The target is a putative TetR family transcriptional regulator from Salinibacter, and the binder is a three-helix miniprotein.

Target sequence: MASSPDPSLSRRERERKRRRQAMLDAARAVFAEEGYADATLDEIAERAEFGKGTLYNYFEGGKEELFLAVFDEASQELEGLIRTVFHASPGGRPLRDTVHEFVVRYFEMVRDQQDLFLVLVKEVHTIAFSDETERVEFFEKQQERVLGTLVPVLREAMDQAEIRRLSPTLVANVLFTSLRSMGTHHILEGDHAPTDGPAGAVRPLNNPDRAADALTTILFDGLAVGDASSASA

Starting binder sequence: SDDDDEEIERRFREILEILVEVLRAMEDGDKKRARELLEEMIDMREDLADDVDDDDEEMIEALAVLYVIMEPLSDMLA

Modelled complex:
Amino acid sequence: MASSPDPSLSRRERERKRRRQAMLDAARAVFAEEGYADATLDEIAERAEFGKGTLYNYFEGGKEELFLAVFDEASQELEGLIRTVFHASPGGRPLRDTVHEFVVRYFEMVRDQQDLFLVLVKEVHTIAFSDETERVEFFEKQQERVLGTLVPVLREAMDQAEIRRLSPTLVANVLFTSLRSMGTHHILEGDHAPTDGPAGAVRPLNNPDRAADALTTILFDGLAVGDASSASA
Amino acid sequence: SDDDDEEIERRFREILEILVEVLRAMEDGDKKRARELLEEMIDMREDLADDVDDDDEEMIEALAVLYVIMEPLSDMLA
Repeated sequence: MASSPDPSLSRRERERKRRRQAMLDAARAVFAEEGYADATLDEIAERAEFGKGTLYNYFEGGKEELFLAVFDEASQELEGLIRTVFHASPGGRPLRDTVHEFVVRYFEMVRDQQDLFLVLVKEVHTIAFSDETERVEFFEKQQERVLGTLVPVLREAMDQAEIRRLSPTLVANVLFTSLRSMGTHHILEGDHAPTDGPAGAVRPLNNPDRAADALTTILFDGLAVGDASSASA
Repeated sequence: SDDDDEEIERRFREILEILVEVLRAMEDGDKKRARELLEEMIDMREDLADDVDDDDEEMIEALAVLYVIMEPLSDMLA
């Protein structure tokens, strides 16, 4: 009589993964609502509907480990978006159009998670500054992972003279830091508050297509005033 | 007029050429040159923004995005 694999063992592994994900989802929500500093393990455990002891069994490093796991998940989402956009259109579409689509979808993703986005942007600097070794290496590894999916695409485009020859790593870094800055400006200044500052027209979460138009024009061709549209009067 | 539009566009392209030179200086590790070029770029952007018509929404937005791009460059060079 051949025995079948123990389905309860596979079910137990899926249940553990499901519980771990529920704890990460709760951490994301609490961090987004209260910020990193004010978030507590008690609140995260309560939101996830688990005891604090159970939370520690999954995340022995406590709040910091939870934050790093949330950040890792966000980095994986960004890496996945890059692969979807840049690998789903191999060789048949101009890089400018592919970057435009990526920028649109990036801001749509940020729009859906604005409070978390701000927490991730603000706390990276604070955490990396407080620890010179393991935390710095973690964030560098995340950055290398994300950049590694885009750098080869940029290098190929430069080799084909589609864009100017520069360091692909530097160009990728400027792209991602620009995206973060544009999102941060919009969120901190609000959708409806008028601004008089030099960045006042930057509203990428309201109109991701316009933001992507402006950014790709700067990066690829420089902006030609009156690009194909109606004449302004 | 057409002459004014051409001049605005020419000045914008000049700023983008300086942006490229900032990036090249950063690539070379020449932080002093990169900072000097970035300061020139910032001044030129501000001068251009003052001359752009209030109803030229596309150029106004492009100059605002350019300003936001220059912030992380300034931070990298600090």

Everything said here about structure and binding comes from computer prediction, not from measurement.

Round 1 made one swap, A49R, on helix 2 of the binder. It ranked about level with the starting design, which therefore stayed the best design so far. A49 had no steady contact with the target, and neither did R49. A long, charged side chain replaced a tiny one without changing the modelled interface at this position, so a neutral result is what we would expect.

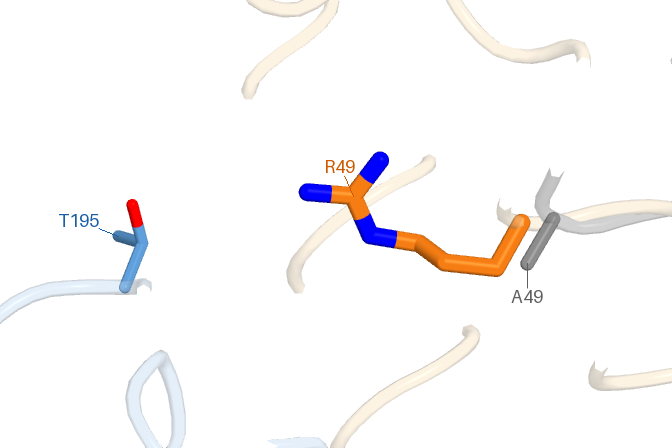
Close-up of A49R, with the old side chain in gray, the new one in orange and the target's T195 in blue. Each close-up shows one of several predicted models, with close polar atoms joined by dashes; a bond that most other predictions lack is treated as absent in the text.

Round 2 combined three swaps: F12L and V20Y on helix 1, and L66T on helix 3. The trio ranked worse than the best design so far and was dropped. Y20 kept V20's contact with the target's R164 and added L166. Elsewhere there were losses: L12 no longer made even F12's slight contact with I218, T66 had only a weak hold on I218 where L66 had packed firmly, and L16 let go of G222. One likely reason is that threonine, smaller and more polar than leucine, offers less greasy surface to I218. Since the swaps came together, none can be blamed alone.

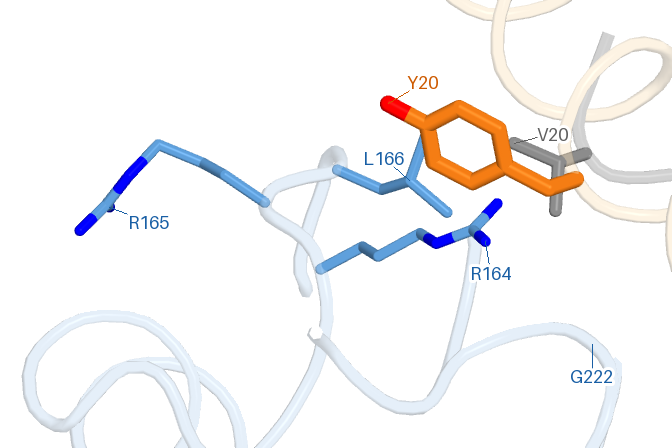
Close-up of V20Y, with the target's R164, R165, L166 and G222.

Round 3 paired L23I on helix 1 with E58R on helix 3. The pair scored below the best design so far, which stayed unchanged. I23 still packed against the target's L166 and L170, just as L23 had, while R58 only grazed L223. The losses lay in neighbors that had not been swapped: V65 gave up M182, L66 gave up I218, and V68 exchanged S181 for S178. Perhaps helix 3 settled slightly differently, but the contacts do not say which swap was responsible.

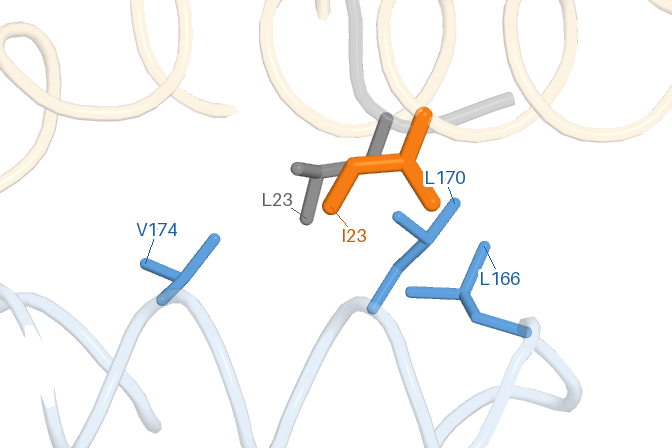
Close-up of L23I, with the target's L166, L170 and V174.

Round 4 joined E17I on helix 1 to M59L on helix 3. The result was about even with the best design so far, so nothing was carried forward. E17 had formed a salt bridge with the target's R164, and the uncharged I17 made no steady contact at all. Position 59 touched nothing before or after. Losing an ion pair at no clear predicted cost suggests that this bridge matters less than its charges imply, although M59L may have masked some of the effect.

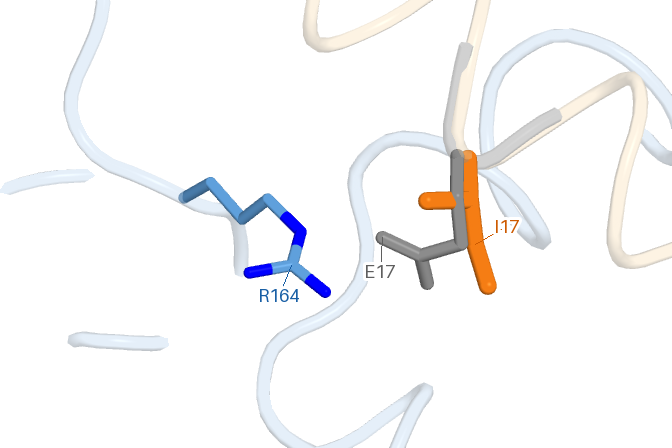
Close-up of E17I, with the target's R164.

Round 5 brought together E57T and V68I, both on helix 3. The pair ranked better and became the best design so far, so both swaps were carried forward. T57 brushed the target's R210 much as E57 had. I68 stayed packed against S181, M182, H185 and A199, and although it let go of V202, its neighbors A64 and V65 picked that residue up. A plausible reading is that isoleucine, slightly larger than valine and just as greasy, fills this mostly nonpolar patch better. No round tested V68I without E57T, so the credit stays shared.

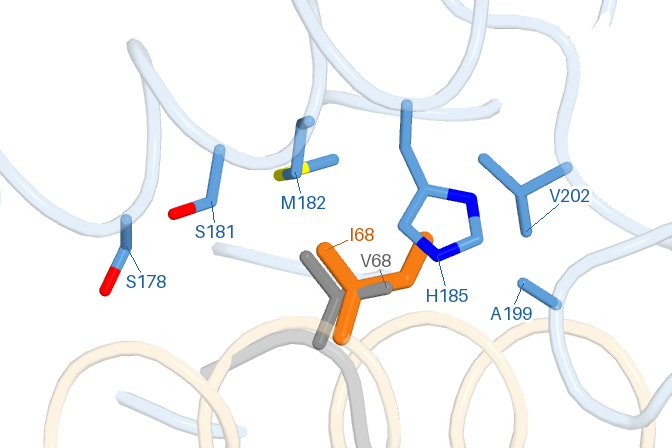
Close-up of V68I, with the target's S178, S181, M182, H185, A199 and V202.

Round 6 put E17Q on helix 1 together with L73F on helix 3. This version scored far below the best design so far and was set aside. Q17 replaced the salt bridge to the target's R164 with a hydrogen bond to the same residue, and F73 packed properly on V174, which L73 had only grazed. On paper neither change looks harmful, and the contacts do not explain so large a drop. Round 4 had already removed the bridge without clear harm, so its loss alone is an unlikely culprit.

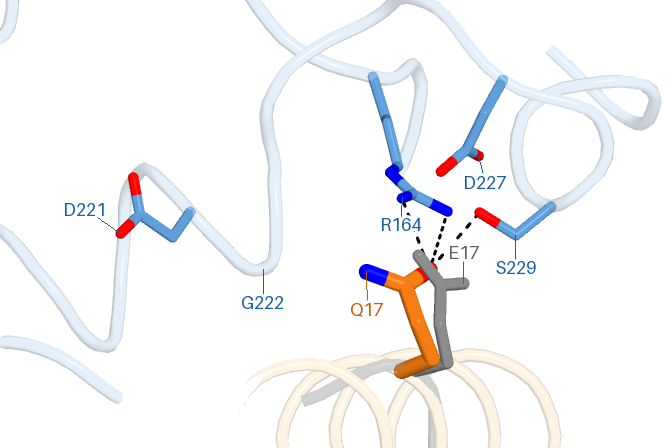
Close-up of E17Q, with the target's R164, D221, G222, D227 and S229.

Round 7 made three swaps: L23D on helix 1, with I69P and L73F on helix 3. The triple was predicted to destabilize the complex badly, and the best design so far stood. The model could not place this variant on the target with any confidence, so there are no new contacts to read. What was at stake is clear, though: L23 had packed on the target's L166 and L170, and I69 on S178, L215 and I218. Aspartate puts a charge against greasy residues, and proline tends to disrupt a helix; either could plausibly do the damage.

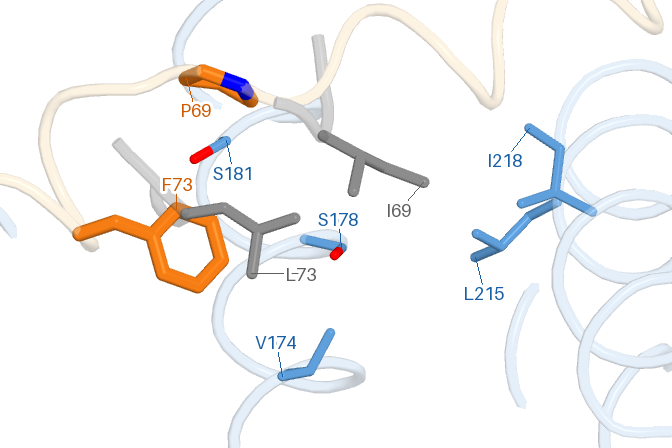
Close-up of I69P and L73F, with the variant laid onto the earlier design's pose and the target's V174, S178, S181, L215 and I218.

Round 8 tested a single swap, E27L, on helix 1. It ranked far worse than the best design so far, and E27 stayed. The side chain of E27 had formed a hydrogen bond to the backbone of the target's S167 while also packing against L166 and S167. With L27, the prediction no longer settled on a reliable complex. Leucine is close in size but has no polar group with which to replace that hydrogen bond, which probably explains the fall. Because this swap was made alone, the lesson is unusually clean.

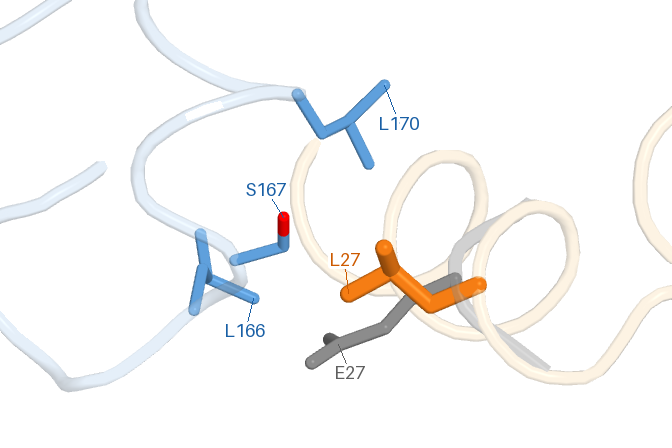
Close-up of E27L, with the variant laid onto the earlier design's pose and the target's L166, S167 and L170.

Round 9 also tested a lone swap, E61H, on helix 3. It came out roughly equal to the best design so far, which was kept. E61 had made a salt bridge with the target's R210 and packed on V202. H61 lost the bridge but lay against A201, V202 and R210, and the binder's backbone at T57 gained a hydrogen bond to R210. These new contacts may have made up for the lost charge pairing.

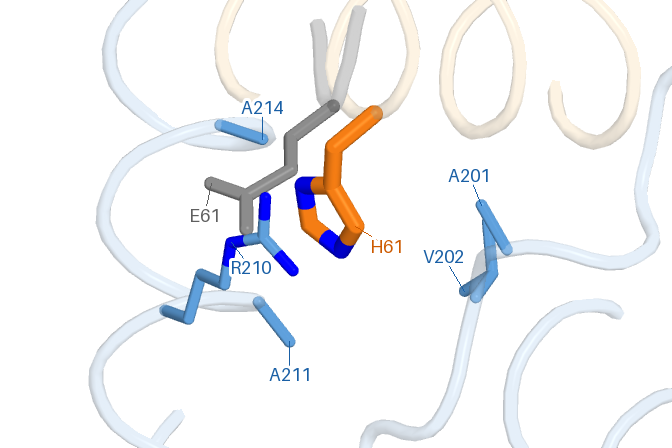
Close-up of E61H, with the target's A201, V202, R210, A211 and A214.

Round 10 combined L19A on helix 1 with E61S on helix 3. The double swap ranked far below the best design so far and was discarded. No dependable pose emerged, so only the old contacts can guide us. L19 had just grazed the target's I218, while E61 had held R210 through its salt bridge. Serine is small and uncharged, and so less able than either glutamate or histidine to engage R210. That may be part of the story, but L19A could equally have contributed.

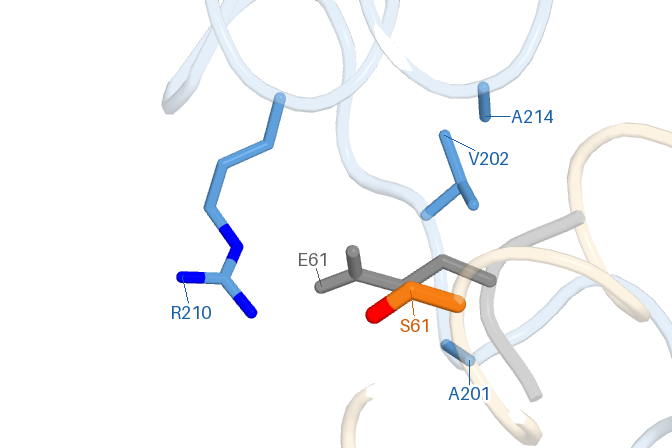
Close-up of E61S, with the variant laid onto the earlier design's pose and the target's A201, V202, R210 and A214.

Round 11 grouped E17L and R24T on helix 1 with L73F on helix 3. The group was predicted to destabilize the complex strongly, leaving the best design so far in place. Again the model offered no pose worth trusting. R24 had been doing useful work: its side chain formed a hydrogen bond to the backbone of the target's R165 and packed on L166, despite the like charge of R164 nearby. Threonine is much shorter and may not be able to do both jobs, though the other two swaps cloud the verdict.

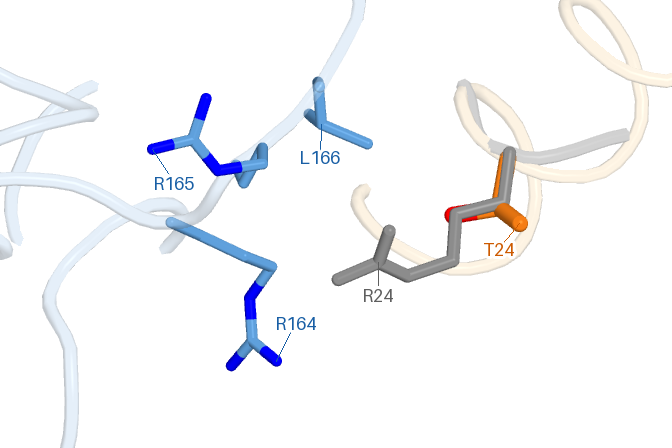
Close-up of R24T, with the target's R164, R165 and L166.

Round 12 made E17Q on helix 1, R45F on helix 2 and V65F on helix 3. The set scored far below the best design so far, and none of it was retained. The binder could not be placed reliably on the target. V65 had sat among M182, V202, A214, L215 and I218, whereas R45 had only skimmed P198. Phenylalanine is much bulkier than valine and may simply not fit in so crowded a spot, but the round cannot separate that from its companions.

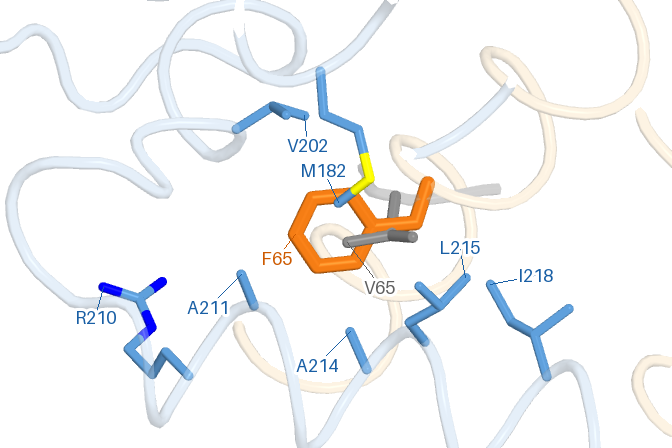
Close-up of V65F, with the target's M182, V202, R210, A211, A214, L215 and I218.

Round 13 paired R24W on helix 1 with L73Y on helix 3. The pair ranked far worse, so the best design so far held its place. W24 still packed on the target's L166 but lost R24's hydrogen bond to the backbone of R165. Y73 packed on T177 rather than grazing V174. Nearby, M26 released L170 and A64 released V202. The missing hydrogen bond is a reasonable suspect, since tryptophan kept the greasy contact but not the polar one; L73Y remains a possible cause too.

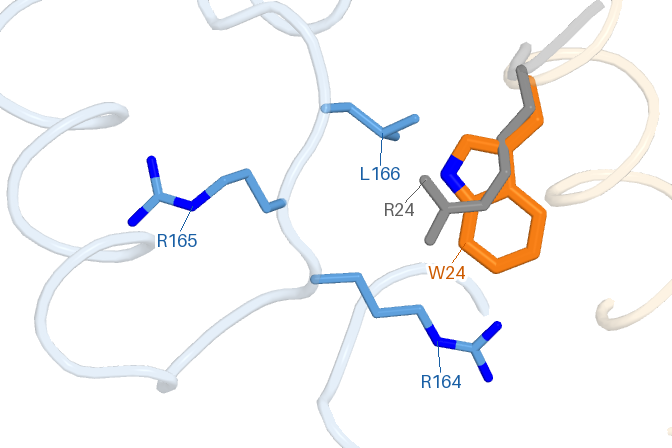
Close-up of R24W, with the target's R164, R165 and L166.

Round 14 made one swap, Y67F, on helix 3. It scored about the same as the best design so far, which did not change. Both Y67 and F67 packed on the target's P198 and A199. The only chemical difference is tyrosine's hydroxyl group, so the aromatic ring seems to be what counts here.

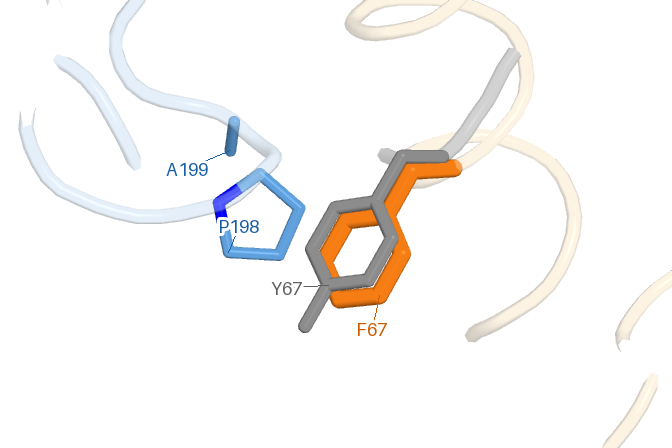
Close-up of Y67F, with the target's P198 and A199.

Round 15 tested A62V, by itself, on helix 3. It was predicted to stabilize the complex and became the best design so far, carrying V62 forward. A62 had only skimmed the target's A214 and I218, whereas V62 packed on both and on T217. Farther along the helix, M76 gained contacts with N173 and V174. The likely reason is simple: a somewhat larger greasy side chain covered nonpolar surface that alanine was too small to reach. With no companion swap, the credit belongs to A62V.

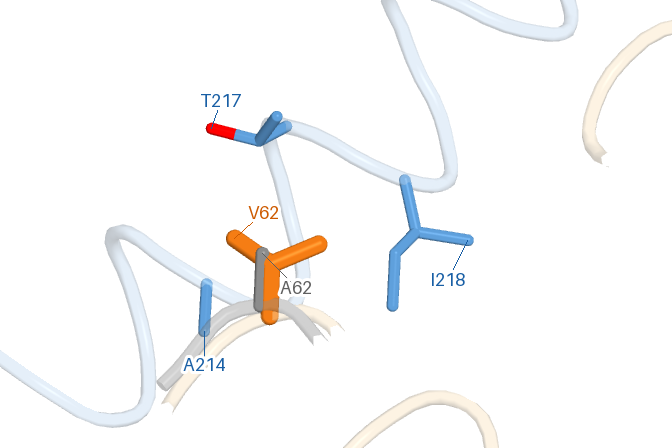
Close-up of A62V, with the target's A214, T217 and I218.

Round 16 combined A49R on helix 2 with I69V and P72V on helix 3. The trio ranked better than the best design so far and took its place, with all three swaps carried forward. R49 again made no steady contact. V69 touched the target's V174, S178 and L215 only lightly, where I69 had packed on S178 and I218, and V72 kept T177 but lost S181. Meanwhile R45 gained a side-chain hydrogen bond to the backbone of P198. The direct contacts at 69 and 72 thus did not improve. Valine may suit the helix better than proline, but the gain cannot be assigned to any one swap.

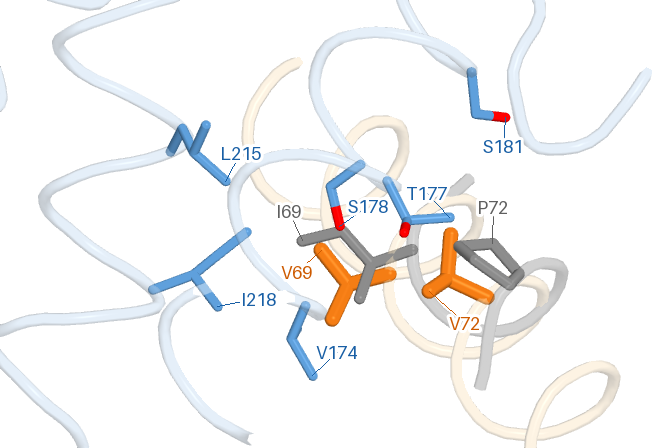
Close-up of P72V and I69V, with the target's V174, T177, S178, S181, L215 and I218.

That last version is the overall best. It differs from the start by A49R, E57T, A62V, V68I, I69V and P72V, and it ranked far better.

Final binder sequence: SDDDDEEIERRFREILEILVEVLRAMEDGDKKRARELLEEMIDMREDLRDDVDDDDTEMIEVLAVLYIVMEVLSDMLA

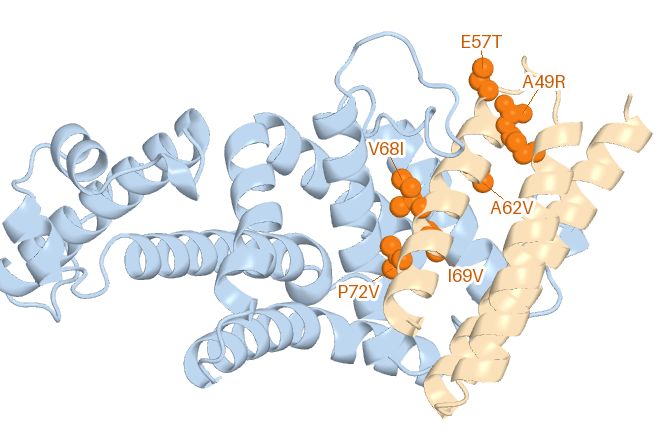
The whole final complex, with the target in pale blue, the binder in pale orange and the side chains that differ from the start as orange spheres.

What does this target want from a binder? The predictions favor two kinds of contact. On helix 1, polar side chains that reach the target's backbone seem important. E27, bonded to S167, has the clearest support, because swapping it alone was ruinous. R24, bonded to R165, looks similar, though both of its replacements came with other swaps. Between them, L23 supplies a greasy contact to L166 and L170; isoleucine and aspartate both accompanied losses there, the charged one a far larger loss.

On helix 3, the predictions favor greasy side chains of fitted size: valine at 62, shown by a lone swap, and probably isoleucine at 68. V65 sits in a crowded nonpolar spot where phenylalanine is a risk. Position 67 wants an aromatic ring, with or without the hydroxyl. Position 61 accepts glutamate or histidine beside R210, while serine is doubtful. The salt bridge from E17 to R164 appears dispensable, since isoleucine held level there, although glutamine and leucine appeared only in failing combinations.

Finally, be wary of aromatic residues at 73, which were present in several heavy losses but never tested alone, and of proline inside helix 3.